# Substitutions in a nanobody against a secreted chromate-response protein

A tryptophan stands out among the strand residues of this target, a secreted Pseudomonadota protein associated with the response to chromate. The binder is a 121-residue nanobody. All structures and outcomes here are computed predictions, with no laboratory measurement behind them.

Target: MKRILTAVCAGIAITSSATAATAQDVFRHLKASEIKRTISGKVITDGPHWADKFASDGTVESIMQGQVQKGRWSVRGSNLCLAYPSAKAEECFEVWRYGQMIEYRRDGVLLAQGKLVIQ

Starting nanobody: QVQLVESGGALVQPGGSLRLSCAASGFTVGNYSMRWYRQAPGKEREWVAGIFSGGDDTSYEDSVKGRFTISRDDARNTVYLQMNSLKPEDTAVYYCAKIVFYGRRPAKIYWGQGTQVTVSS

Computed backbone of the complex, before any changes:
């Protein structure tokens, strides 16, 4: 009988597809076109604390702790970037998805978690 | 005064079952994203299962789908991980975690002390 240890050569397929998929982050990092298709015309919110409303014309309305800010959104590389009139610089982050769940991340650090909802 | 106390870890045979509990105090578990992580010797801590705040949405690492079920009991303020069909590869310290978001700032993760699960023939 061939041993799994000695058959690591045959087990390379085990590490290349099924194992990697099963051991990885369950959220998938969205690419530029996927970000645009996912969020345009949609709202991302955790319900009670924050919401980002993404209009298809590139406008974003962000609600956080009762404050409303209007700005613009764009996709730059594989990042979503938000620009508000009061801010000195754009704020850019990765968008990660699992079903209807969205996470904002930057350099592997979790910033926000919300759900895609229809207005 | 956030506290997370995991329990239920044990030594079991392959194919066995365990239920882990995470008793929470200082907050209401239903209002937060709650997760189970695990860390095997010499490996990075990895996500196992999560339950989203305010609903029944759940997520699972592919290797545990169909075998593990995360749930919560709001009356007991407790999060559970039901683990069935256990394998030696599931041997790890299991941690309960509360995730707190502050709005586009690094999230704060509150960790429990962990409970050891050992699956050995």
């Amino acid at each position: 009988m061939k041993r799994i240890l000695t058959a690591v050569c045959a087990g390379i397929a085990i590490t290349s597809s099924a194992t990697a998929a099963t051991a990885q982050d369950v959220f998938r990092h969205l690419k530029a076109s996927e970000i645009k298709r996912t969020i345009s015309g949609k709202v991302i919110t955790d319900g009670p604390h924050w919401a980002d409303k993404f209009a298809s014309d590139g406008t974003v309305e962000s609600i956080m702790q009762g404050q409303v800010q209007k700005g613009r959104w764009s996709v730059r590389g594989s990042n979503l970037c938000l620009a508000y009139p009061s801010a000195k610089a754009e704020e850019c982050f990765e968008v990660w998805r699992y079903g209807q769940m969205i996470e904002y991340r930057r350099d592997g650090v979790l910033l926000a978690q919300g759900k895609l909802v229809i207005q | 005064q956030v506290q997370l106390v995991e329990s239920g870890g044990a030594l079991v045979q392959p194919g066995g079952s365990l239920r882990l509990s995470c008793a929470a105090s200082g907050f209401t578990v239903g209002n937060y994203s709650m997760r189970w992580y695990r860390q095997a010797p010499g490996k990075e801590r990895e996500w196992v299962a999560g339950i989203f705040s305010g609903g029944d949405d759940t997520s699972y690492e592919d290797s545990v789908k169909g075998r593990f079920t995360i749930s919560r009991d709001d009356a007991r303020n407790t999060v559970y991980l039901q683990m069935n069909s256990l394998k030696p590869e599931d041997t790890a310290v299991y941690y309960c975690a509360k995730i707190v978001f502050y709005g586009r700032r690094p999230a704060k993760i509150y960790w429990g002390q962990g409970t050891q699960v050992t699956v050995s023939s």

Numbering runs sequentially along each chain, without an antibody scheme. In the starting model, the binder's CDR3 lies along target residues V109 to Q113, while CDR2 covers target Y98, M101 and Q113 to K115. In CDR1, R35 forms a salt bridge with target E103, and framework W47 rests on the target loop at V26 and F27.

## 1. R104->W

With R104->W in CDR3, the binder is predicted to fall far behind the starting design. The arginine forms a salt bridge with target D52, hydrogen-bonds to Y84 and lies against E91 and F93. The variant cannot be placed reliably, so lost charge pairing in this acidic patch is only a plausible explanation.

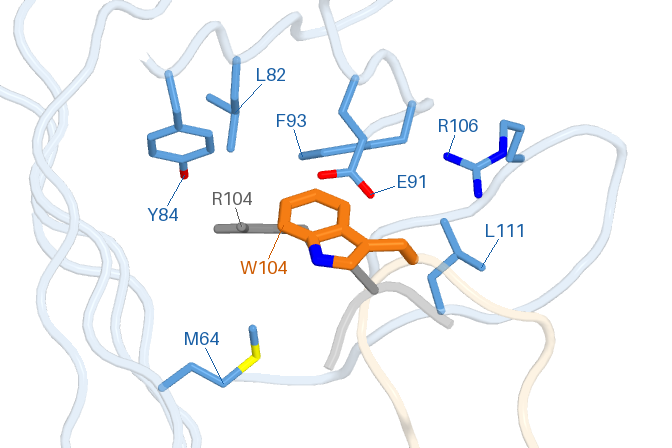
R104->W laid onto the earlier pose, with the old side chain gray, the new one orange and target residues including Y84, E91 and F93 blue. Each close-up shows one of several predicted models, with close polar atoms joined by dashes; the text counts only contacts that most of the models share.

## 2. G103->Y

The G103->Y variant shows better predicted binding. This CDR3 glycine only grazes target M64, whereas tyrosine fits against W50, D52 and M64 and hydrogen-bonds to D52. A ring with a polar tip seems to suit this mixed surface. The pose shifts, giving binder R104 a backbone hydrogen bond to target L111 but breaking binder S33's bond to Q113. This becomes the working design.

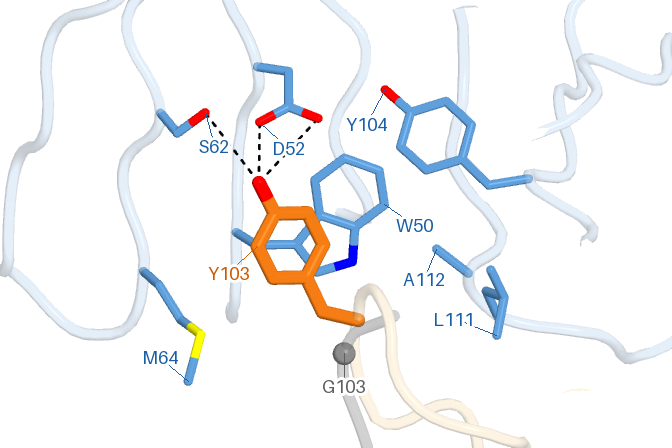
G103->Y beside target W50, D52 and M64, with the old binder laid onto the new pose.

## 3. F52->M

For modelled binding, F52->M in CDR2 is beneficial. Phenylalanine touches target F27, M101 and Q113; methionine gives up F27 and adds G114 and K115, perhaps because a flexible chain follows the strand more closely. As the pose adjusts, binder S33 recovers its hydrogen bond to target Q113. The working design now carries G103->Y/F52->M.

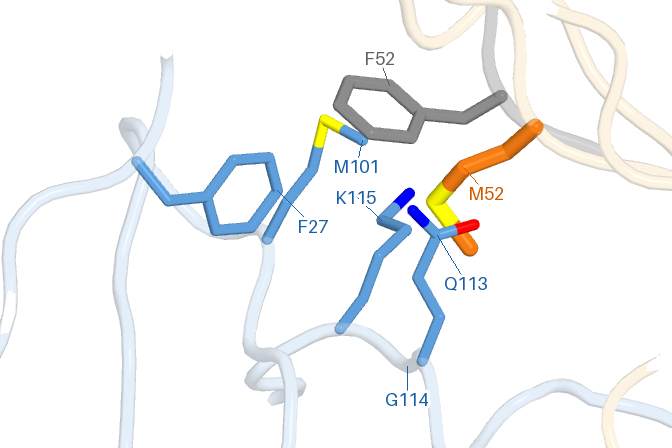
F52->M with target F27, M101 and Q113 to K115.

## 4. M52->N

In the M52->N variant, the predicted hold on the target is far weaker. Asparagine makes no lasting contact where methionine covers target M101 and Q113 to K115, and binder S33 loses its hydrogen bond. A short amide probably lacks the reach and nonpolar surface needed here, so methionine stays.

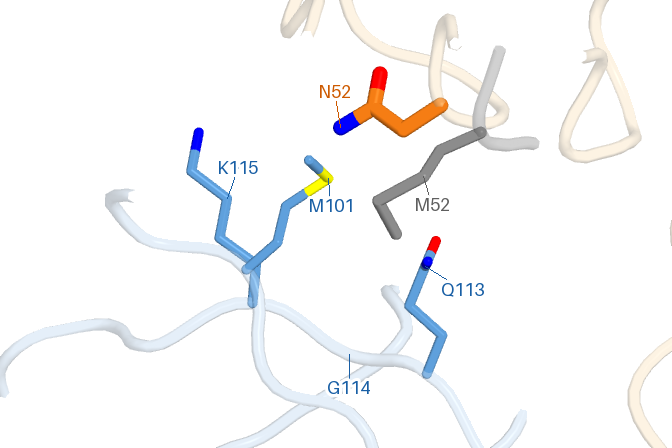
M52->N near target M101, Q113, G114 and K115.

## 5. S59->V

For S59->V in CDR2, the prediction is a loss of affinity. Serine touches only target Y98, while valine also reaches V26, F27 and M101. The extra hydrophobic contact looks attractive and does not explain the loss. Serine is kept.

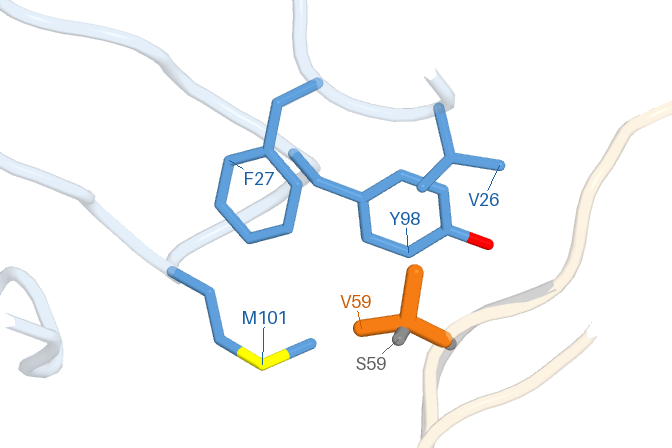
S59->V among target V26, F27, Y98 and M101, with the old binder laid onto the new pose.

## 6. F101->M

With F101->M in CDR3, the binder is expected to underperform the working design. Both side chains lie against target L110, A112 and Q113, although the pose moves. Methionine's flexibility may be a cost here, but the contacts offer no clear cause.

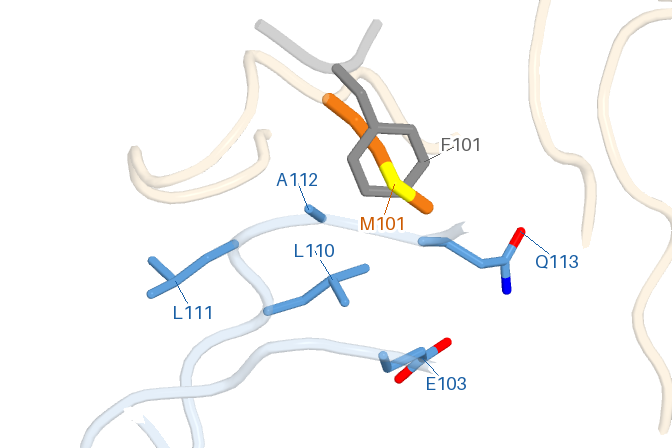
Binder F101->M beside target E103 and L110 to Q113.

## 7. R35->E

The R35->E variant shows far poorer computed binding. The CDR1 salt bridge to target E103 disappears, and the glutamate instead hydrogen-bonds to target H49 in a shifted pose. Binder W47 and M52 also lose target F27 and K115, respectively. Repulsion from E103 plausibly disturbs this whole side of the interface.

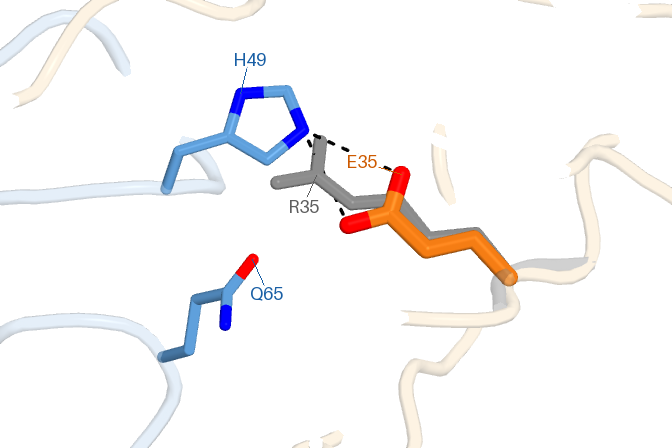
R35->E near target H49 and Q65, with the old binder laid onto the new pose.

## 8. Y103->W

For predicted binding, Y103->W is strongly detrimental. In the working design, tyrosine contacts target W50, D52 and M64, hydrogen-bonds to D52 and S62, and pairs its backbone with L111. Tryptophan keeps only M64, and binder R104 also loses its backbone bond to L111. The larger ring, lacking a hydroxyl, apparently cannot settle in the same place.

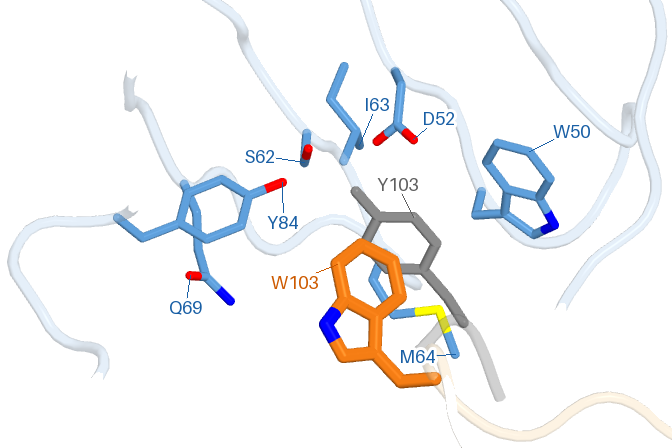
Y103->W with target W50, D52, S62 and M64.

## 9. R105->V

In the R105->V variant, the modelled hold on the target is essentially unchanged. Either residue merely brushes target L110 and L111, which suggests that this CDR3 side chain contributes little. The working design keeps arginine.

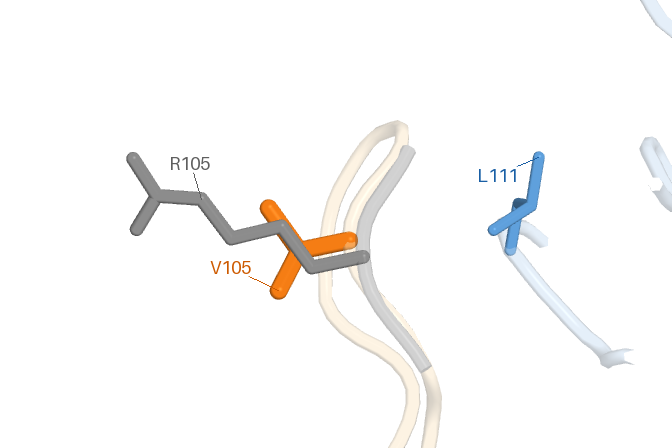
R105->V near target L111, with the old binder laid onto the new pose.

## 10. Y103->P

Y103->P brings a large predicted loss of affinity. Proline touches target W50, M64 and A112 but makes none of tyrosine's hydrogen bonds. Neighbouring R104 gains a salt bridge to target D52, yet loses F93 and its backbone bond to L111. With no backbone NH and restricted geometry, proline probably disrupts the loop's pairing with the strand.

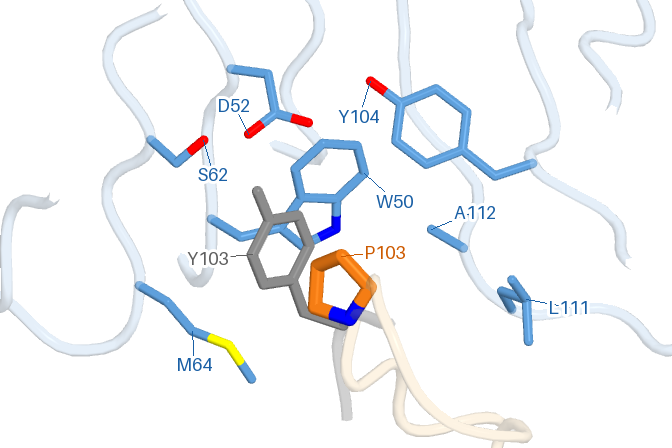
Y103->P beside target W50, M64, L111 and A112.

## 11. F101->L

With F101->L, the binder is predicted to perform much like the working design. Leucine keeps the contacts with target L110, A112 and Q113 despite a shift in pose. An aromatic ring therefore seems dispensable, with a branched hydrophobe serving where methionine falls short. Phenylalanine is retained.

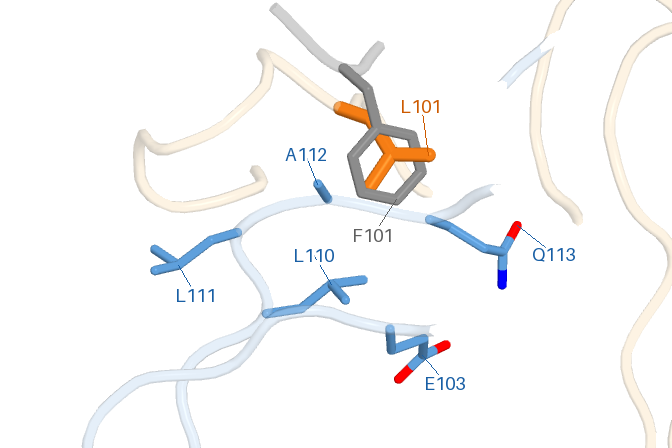
Binder F101->L against target L110, A112 and Q113.

## 12. A107->W

The A107->W variant shows much poorer predicted binding. This CDR3 alanine sits against target L110 and shares a backbone hydrogen bond with it. No dependable pose emerges for the variant, so crowding of the paired backbones by tryptophan remains a guess.

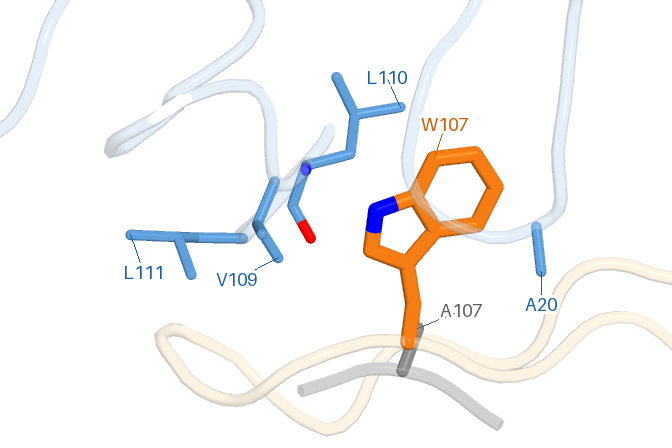
A107->W with target A20, V109, L110 and L111.

## 13. P106->W

For computed binding, P106->W in CDR3 is highly detrimental. Proline rests on target V109, whereas tryptophan only skims V109 to L111. The binder shifts, and its Y103 loses the backbone bond to target L111. Proline may help hold the loop in shape for that pairing.

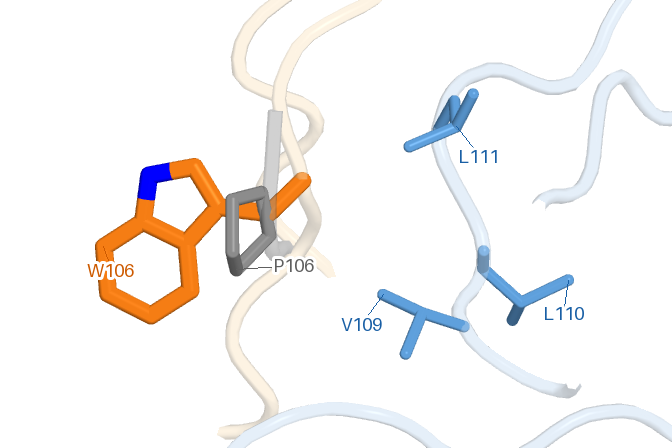
P106->W along target V109 to L111, with the old binder laid onto the new pose.

## 14. F101->Y

In the F101->Y variant, the binder's hold is predicted to be weaker. Tyrosine preserves the contacts with target L110, A112 and Q113 and adds a hydrogen bond to E103. That bond may not repay the cost of stripping water from the hydroxyl, particularly as E103 already pairs with binder R35.

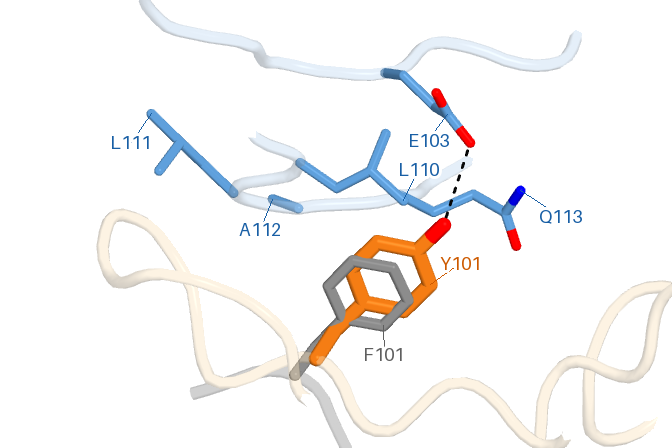
Binder F101->Y near target E103, L110, A112 and Q113.

## 15. Y103->R

For Y103->R, the expected outcome is a loss of affinity. Arginine retains target W50, M64 and the L111 backbone bond, forms salt bridges with D52 and E91, and hydrogen-bonds to Y84 instead of S62. However, binder R104 loses its F93 contact and L111 bond. The adjacent arginines may be competing for one acidic patch.

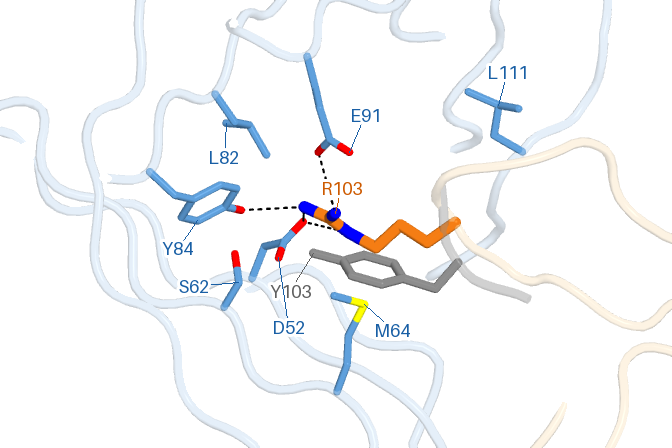
Y103->R among target D52, M64, Y84, E91 and L111.

## 16. S59->W

With S59->W, the binder is predicted to trail the working design. Tryptophan keeps target Y98 and adds F27, M101 and Q113, but the pose moves and binder W47 loses F27. Since valine also fares worse, a small polar residue seems preferable here, though the contacts do not settle why.

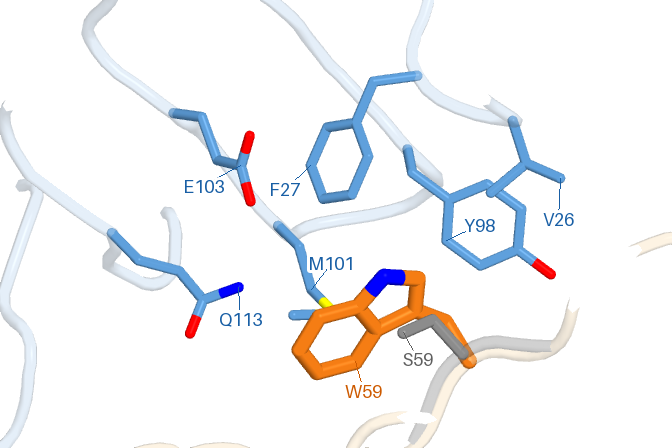
S59->W beside target F27, Y98, M101 and Q113, with the old binder laid onto the new pose.

## The final design and the target's preferences

The best design overall carries G103->Y/F52->M. It is predicted to bind far better than the starting nanobody, with moderate confidence in the modelled interface.

Final nanobody: QVQLVESGGALVQPGGSLRLSCAASGFTVGNYSMRWYRQAPGKEREWVAGIMSGGDDTSYEDSVKGRFTISRDDARNTVYLQMNSLKPEDTAVYYCAKIVFYYRRPAKIYWGQGTQVTVSS

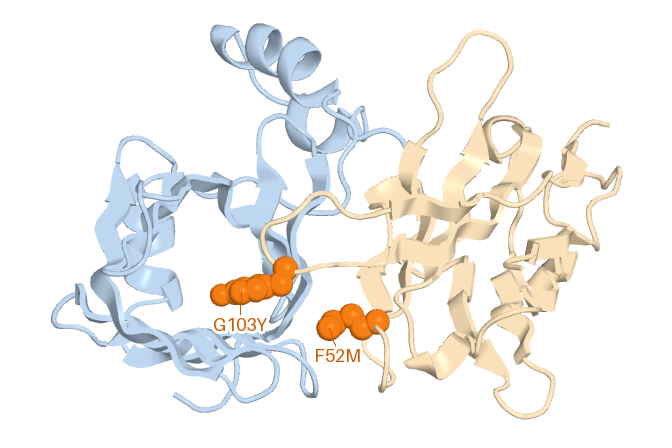
The final complex, with the target pale blue, the binder pale orange and the side chains from G103->Y/F52->M as orange spheres.

The predictions favor a CDR3 that pairs its backbone with target L110 and L111. Within it, they favor tyrosine at 103 for target W50, D52, S62 and M64, arginine at 104 beside target E91 and F93, and compact proline and alanine at 106 and 107. Binder position 101 suits phenylalanine or leucine over methionine or tyrosine, while 105 tolerates valine.

Elsewhere on the binder, they favor a positive charge at 35 opposite target E103, a flexible, nonpolar methionine at 52 and a small serine at 59. They disfavor charge reversal at 35, a short polar residue at 52, proline or arginine at 103, and tryptophan wherever it is introduced. Added contacts alone are a poor guide to predicted affinity, especially when they come at the expense of CDR3's backbone pairing.